# Fitting a minibinder around a proline on an ArsR regulator

A proline sits near the start of a helix on this target, an ArsR family transcriptional regulator from Bacillus. Its ring offers a small nonpolar surface among serines and glutamines, with arginines and a tryptophan farther along the site. The starting design was a helical minibinder of 71 residues.

Target: MQKTILEMEKVSSILKLLGDKTRLAMMRMVYEQEYCVCNFVDIFKMSQPSISQHVRKLKDAGLVTEERRGQWIYYSMNTESEYYELVQDVIRHVDLPEGAITCDDNCCN

Starting binder: PPPPAEPLADIAEQYAEAFEENPDDPEDLEEFAEEIDEILRENGGNPDNEVVQELAALKDRMRIIIRYLSL

Structure prediction before any mutation:
Amino acid sequence: MQKTILEMEKVSSILKLLGDKTRLAMMRMVYEQEYCVCNFVDIFKMSQPSISQHVRKLKDAGLVTEERRGQWIYYSMNTESEYYELVQDVIRHVDLPEGAITCDDNCCN
Amino acid sequence: PPPPAEPLADIAEQYAEAFEENPDDPEDLEEFAEEIDEILRENGGNPDNEVVQELAALKDRMRIIIRYLSL
């Protein structure tokens, strides 16, 4: 497999972003399925501005993408990010946070 | 149709909670303060409004902390 060499400063900033427990959990969650801000609010029990701030940092770093569906915005993992493999290497070491799966098989897929 | 406007009182409560959740990171507080400034610019036409005053006071507290942490 060809290994992509990334800039030291960019890798450092990505690792700093993922060093936050909430953002690490968010990335682990969006690896499995998309979520909206209200899902994160319910799961993490945090204020919407705090959740939105975390998500915005991930979006600005290119780690998640957003898709507007009517009045709702959904976030999913950006599989085209040049940091996608780095992020996968980090998040494969942690499980989904409690409450992350809010549906059974007939709700979530 | 456009999404319903969130009552200013609910917005003020949300930012008060956000401040309590992260009271000591100056970059995060600056971002919240800027968001509150924009909200007040769009919704703060009556300076006698108690909720407008509450949001302004919260923003001022954030900026005091930012200044303190920057020393």
């Amino acid at each position: 497999m060809q290994k992509t060499i990334l800039e030291m400063e960019k890798v450092s900033s990505i690792l700093k972003l993922l060093g936050d427990k909430t953002r690490l959990a968010m990335m682990r969650m969006v690896y499995e399925q998309e979520y909206c801000v209200c899902n994160f609010v319910d799961i993490f029990k945090m204020s919407q501005p705090s959740i939105s701030q975390h998500v915005r940092k991930l979006k600005d770093a290119g780690l998640v993408t957003e898709e507007r569906r009517g009045q709702w915005i959904y976030y999913s993992m950006n599989t085209e990010s040049e940091y996608y493999e780095l992020v996968q290497d980090v998040i494969r070491h942690v499980d989904l946070p409690e409450g992350a799966i809010t549906c059974d098989d007939n709700c979530c897929n | 149709p456009p999404p319903p406007a969130e009552p200013l009182a609910d917005i003020a409560e949300q930012y008060a909670e956000a401040f309590e959740e992260n009271p000591d990171d100056p970059e995060d507080l600056e971002e919240f303060a800027e968001e509150i400034d924009e909200i007040l610019r769009e919704n703060g036409g009556n300076p006698d409004n108690e909720v407008v005053q509450e949001l302004a006071a919260l923003k001022d507290r954030m900026r005091i902390i930012i200044r303190y942490l920057s020393l």

All structures and binding effects here were computed, and none has been checked by experiment. Each design added mutations to the best one so far, the incumbent.

## The proline and its neighbors

At the outset, binder residues Q14, Y15 and A18 on helix 1 and F32 on helix 2 surrounded the target's P49. The binder's E21 hydrogen-bonded to target S47 and S50, while its D28 and E31 formed salt bridges with target K57 and R56.

The first design changed A to D at position 18 and E to Q at position 21, and predicted affinity fell sharply. No reliable binding pose emerged. A18 had rested against the target's P49, where a charged aspartate would plausibly be hard to accommodate, though either mutation could have been responsible.

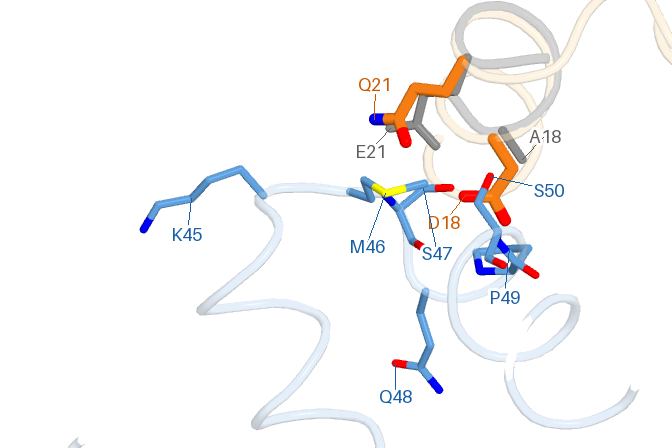
A18D and E21Q near target S47, P49 and S50, with the variant laid onto the earlier pose (old side chains gray, new ones orange, target residues blue). Each close-up shows one of several predicted models, with close polar atoms joined by dashes; some don't hold up in repeat predictions, and the text doesn't count them.

Changing A to M at position 18 and E to M at position 21 was predicted to be strongly deleterious. Again the binder could not be placed with confidence. Methionine is much larger than alanine and cannot reproduce glutamate's hydrogen bonds to the target serines, so crowding and lost bonds were both possible causes.

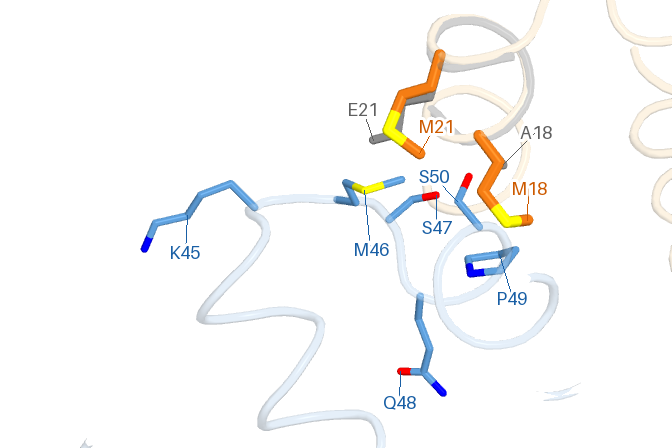
A18M and E21M near target S47, P49 and S50, with the variant laid onto the earlier pose.

On helix 2, F to Q at position 32 with E to N at position 35 ranked far worse, and the pose was uncertain. F32 had lain against the target's P49 and Q53, whereas E35 only grazed its R56. Aromatic rings pair well with proline, making the lost phenylalanine the likelier cause.

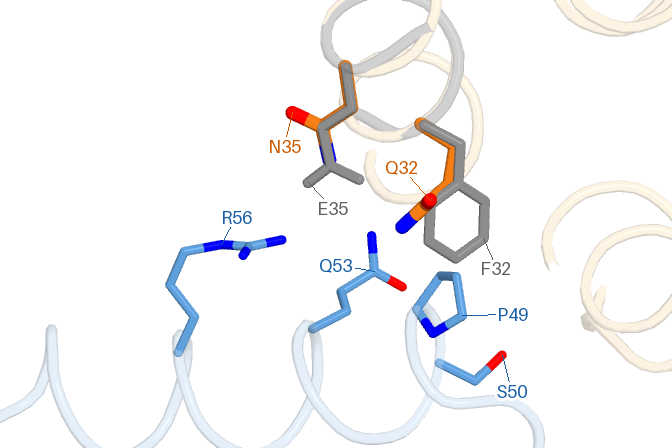
F32Q and E35N near target P49, Q53 and R56, with the variant laid onto the earlier pose.

Predicted affinity dropped steeply with Q to M at position 14, E to D at position 21 and D to E at position 28. The model found no dependable pose. All three original residues had hydrogen-bonded to the target, Q14 to the backbone of Q48. Removing an amide and changing the reach of two acids may have disrupted that network.

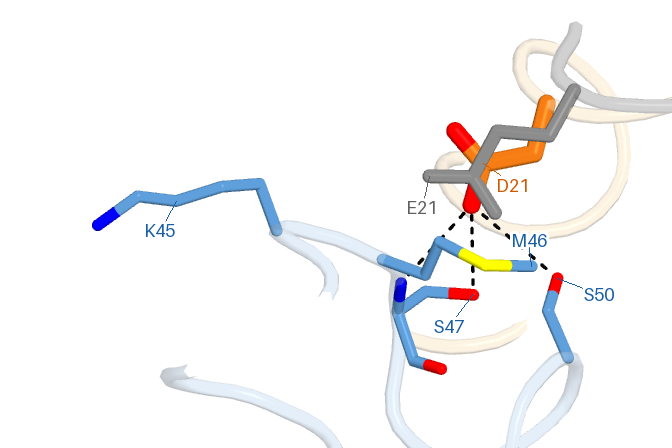
E21D beside target K45, M46, S47 and S50.

## Helix 2 and the face around target Q53

The next design, I to W at position 39 and E to Y at position 42, ranked better and became the incumbent. Neither position touched the target consistently before or after, so the contacts did not explain the gain.

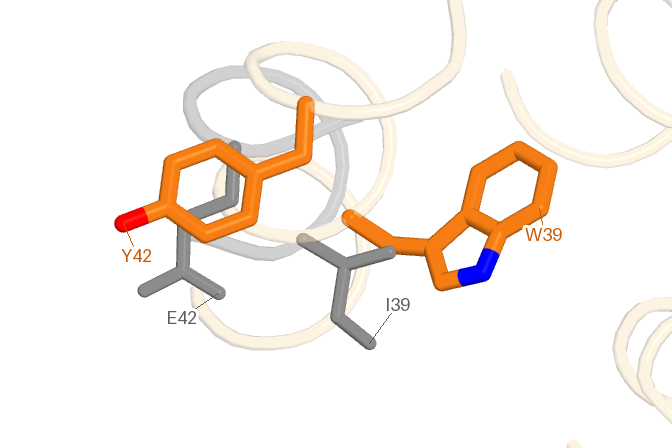
I39W and E42Y, with no target residue near enough to draw.

Predicted affinity rose with P to L at position 3, D to A at position 28 and P to A at position 47, and all three were kept. Only position 28 touched the target: alanine stayed against Q53 but gave up the hydrogen bond to it and the salt bridge to K57. The pose shifted, and the binder's D25 paired with K57 instead, perhaps offsetting the loss. Binder E31 lost its hydrogen bond to target Q53 but settled against R56.

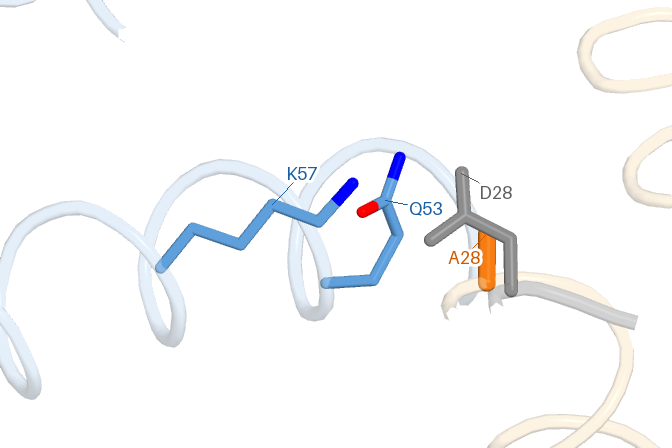
D28A beside target Q53 and K57.

A to D at position 5, E to L at position 31 and Y to R at position 68 were together predicted to be beneficial, giving a new incumbent. Leucine lay against the target's Q53 and R56 as glutamate had, without the salt bridge, suggesting that covering their carbon chains was enough. Positions 5 and 68 stayed off the interface. The pose also moved, bringing binder E17 against target S47.

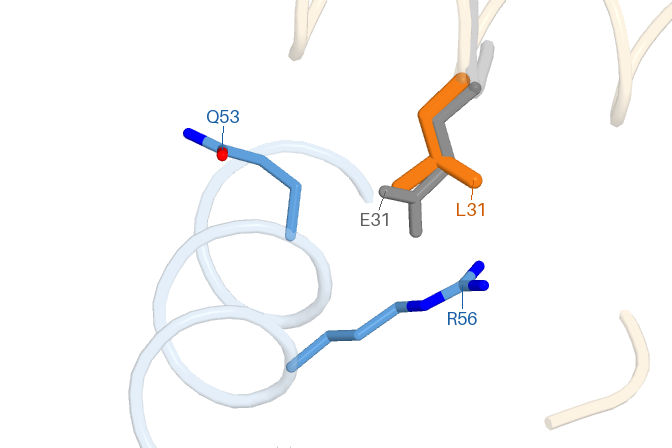
E31L beside target Q53 and R56.

With I to L at position 11 and E to D at position 35, predicted affinity decreased. Position 11 had no lasting contact in either form, and the shorter D35 lost glutamate's faint touch on target P49. That explained little, although aspartate is also less favorable in a helix.

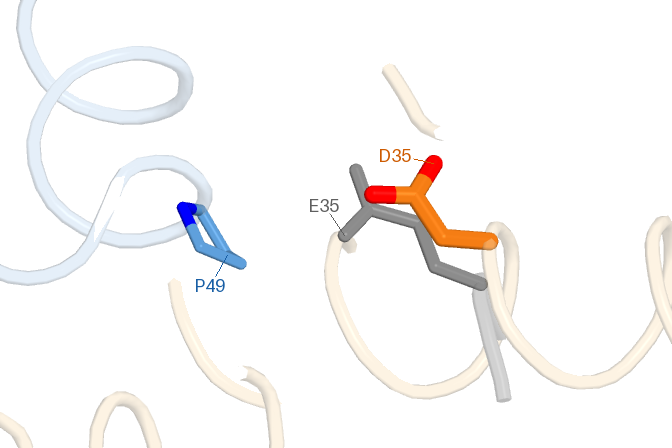
E35D beside target P49.

L to Y at position 31 and F to Y at position 32 ranked far worse, leaving no trustworthy pose. L31 had covered target Q53 and R56, and F32 had met P49, S50 and Q53. The tyrosines may have added bulk and hydroxyl groups where there was neither room nor a bonding partner.

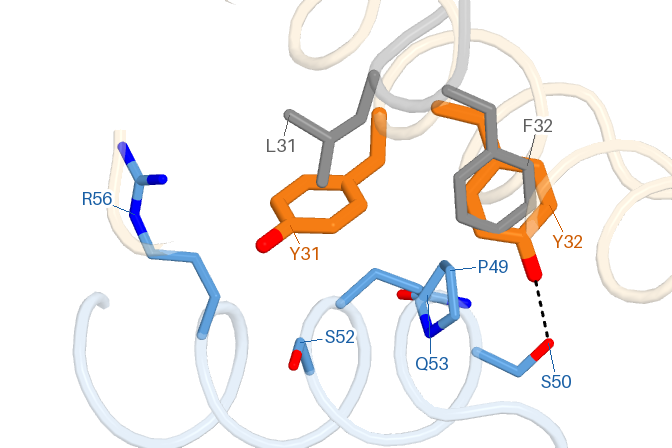
L31Y and F32Y near target P49, S50, S52, Q53 and R56.

## The target's S47 loop and the adjoining helix

Three mutations, Q to V at position 14, E to T at position 17 and E to Q at position 27, were predicted to be highly deleterious. V14 still met target P49 but could not hydrogen-bond to the Q48 backbone. T17 kept the contact with target S47, while Q27 only brushed K57, which E27 had rested against. The missing backbone bond was a plausible cost.

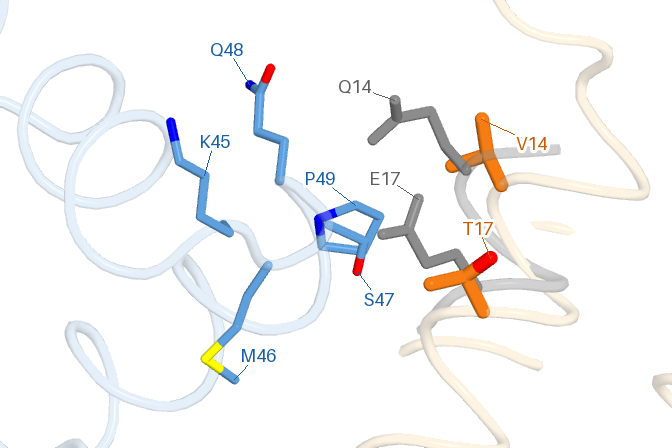
Q14V and E17T near target S47, Q48 and P49.

Predicted affinity fell a long way after E to R at position 21 and E to F at position 27. Neither new residue held on to the target, so the hydrogen bonds from position 21 to S47 and S50 vanished, as did the contact of position 27 with K57. In the shifted pose, binder E34 gained a salt bridge to target R56, but D25 lost its own to K57. Removing two acids from beside a basic surface may have contributed.

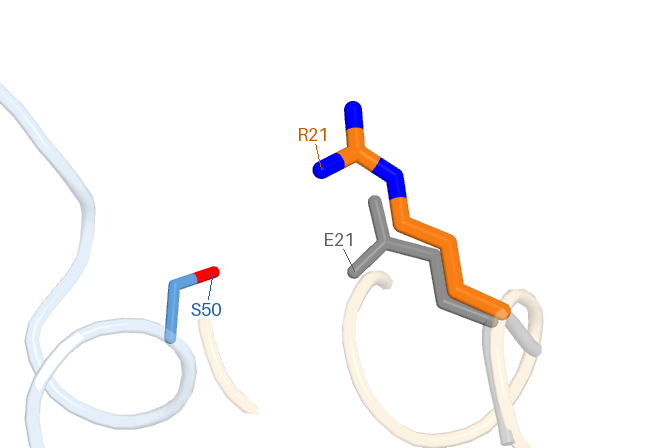
E21R near target S50, with the old binder laid onto the new pose.

The design with P to R at position 7, N to Y at position 22 and E to D at position 27 ranked worse. R7 reached the target's W72 and the backbone of C107. However, Y22 lost asparagine's hydrogen bonds to target S50 and Q53, and D27 no longer met K57. The shift also pulled binder E21 off target M46 and S47, and these losses apparently outweighed the gains.

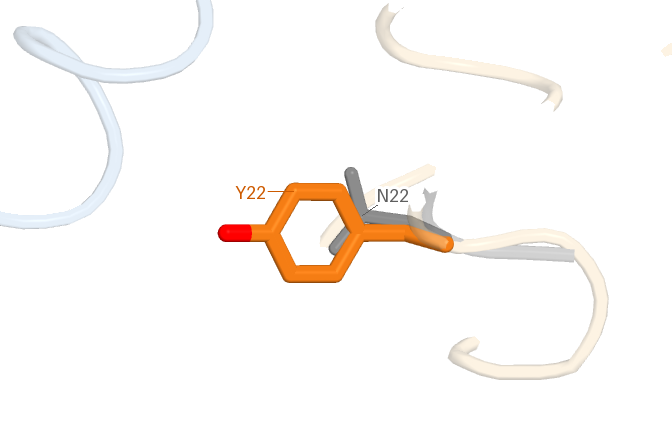
N22Y, with the old binder laid onto the new pose and no target residue near enough to draw.

Q to N at position 14 and E to Q at position 21 brought a large decrease in predicted affinity. Q21 kept all of glutamate's contacts, whereas the shorter N14 stayed on target P49 but lost the bond to the Q48 backbone. This again suggested that glutamine's reach mattered at position 14, though the lost charge at 21 could also have counted.

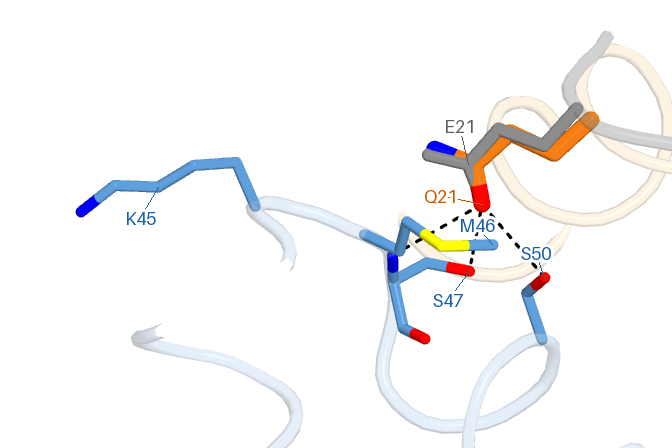
E21Q beside target K45, M46, S47 and S50.

## The region around target Q71 and W72

Predicted affinity increased with P to N at position 1 and E to I at position 38, and both were carried forward. The binder adopted a different pose. Position 38, previously out of contact, now lay against the target's R68 and Q71, while N1 grazed its N109. Isoleucine plausibly suited the carbon portions of those long polar side chains.

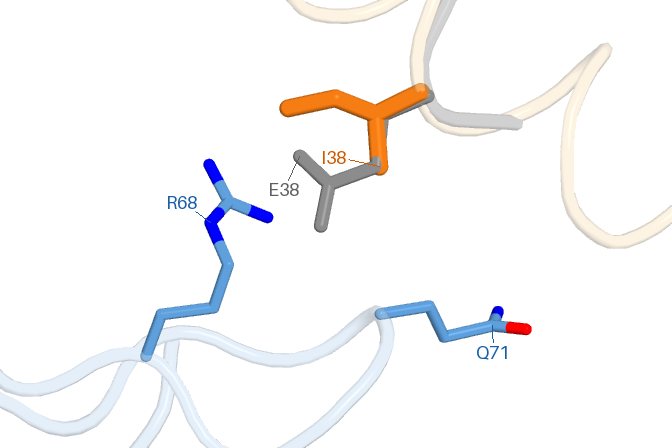
E38I beside target R68 and Q71, with the old binder laid onto the new pose.

P to K at position 7 and I to L at position 11 ranked better and joined the incumbent. K7 made no lasting contact, though replacing proline may have steadied helix 1. L11 sat against target Q48, which isoleucine had only skimmed. Binder W39 also met target Q48 and Q71, and N1 bonded to Q71 through its backbone, while the hydrogen bonds from binder Y15 to Q48 and N22 to Q53 disappeared. The same leucine had appeared in a lower-ranked design, but with a different companion mutation and in a pose that kept it off the target.

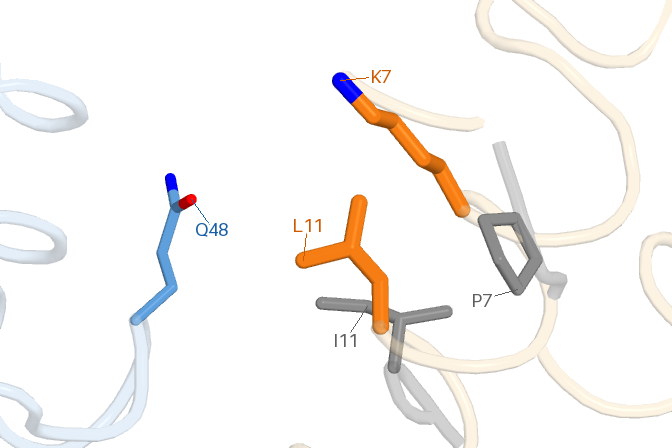
P7K and I11L, with target Q48.

L to F at position 3 with N to V at position 43 was predicted to be markedly deleterious. L3 had rested on target W72 and N43 had hydrogen-bonded to Q71, and neither replacement kept contact. The binder shifted, regaining the bonds from E21 to target S47 but losing those contacts that N1 made with Q71, L11 with Q48 and Q14 with S47. The older attachment seemed a poor substitute.

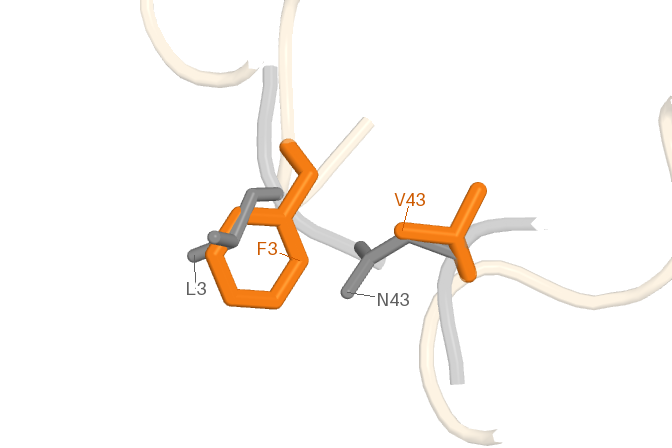
L3F and N43V, with the old binder laid onto the new pose and no target residue near enough to draw.

## The target helix and the strands beside it

Combining F to W at position 32, E to D at position 34 and Y to R at position 42 ranked far worse. W32 kept phenylalanine's contacts and added a hydrogen bond to the target's P49 backbone, but D34 lost the salt bridge to R56. R42 left target G70 and Q71 for W72, C108 and N109. Binder N1 and I38 also let go of Q71, and L3 of W72, so the new bonds apparently failed to make up for a loosened patch.

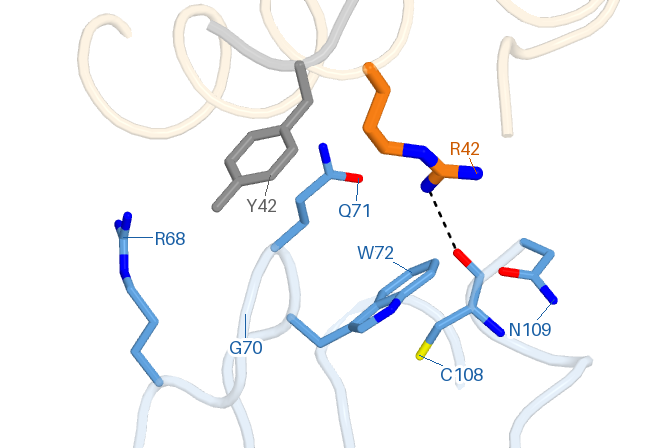
Y42R near target R68, G70, Q71, W72, C108 and N109.

Predicted affinity fell sharply with Y to M at position 15 and E to L at position 35, and no pose was convincing. Y15 had contacted target P49, and E35 by then hydrogen-bonded to S52. Losing the aromatic ring, the polar bond or both could have been the cause.

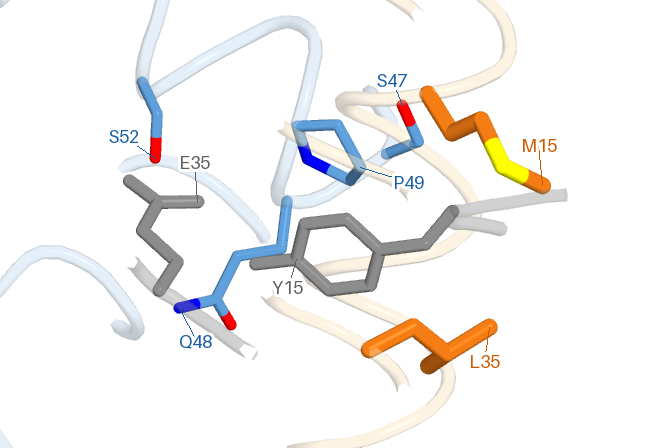
Y15M and E35L near target S47, Q48, P49 and S52, with the variant laid onto the earlier pose.

## What this target wants

The best design was the incumbent formed when K7 and L11 were added. It ranked far better than the start and had a confidently predicted interface.

Final binder: NPLPDEKLADLAEQYAEAFEENPDDPEALELFAEEIDIWLRYNGGNADNEVVQELAALKDRMRIIIRRLSL

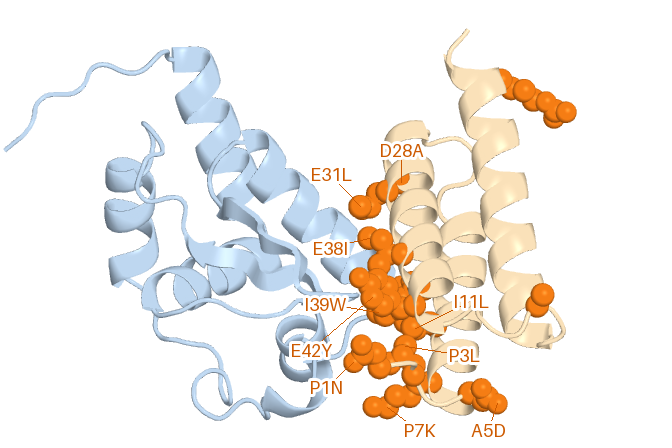
The final complex, with the target pale blue, the binder pale orange and side chains changed from the start as orange spheres.

Mutations always came in groups, so preferences at single positions remained inferences. Around the target's P49, the predictions favored aromatic Y15 and F32, a small A18, and a glutamine at 14 long enough to reach the Q48 backbone. Along the same target helix, they favored leucines at binder positions 11 and 31, against Q48 and against S52 and Q53, with glutamates at 34 and 35 reaching R56 and S52.

Around the target's G70, Q71 and W72, they favored nonpolar or aromatic side chains at binder positions 3, 38, 39 and 42, with hydrogen bonds to Q71 from N43 and the N1 backbone. W39 and Y42 came to touch this patch only after they had been adopted. Binder E21 had left the interface by the end, and R41 sat near the target's like-charged R68, a possible repulsion that went untested.

The predictions argued against adding bulk or charge at position 18, replacing the rings at 15 and 32, shortening the polar side chains at 14, 34 and 35, and giving up the contacts with the target's Q71 and W72.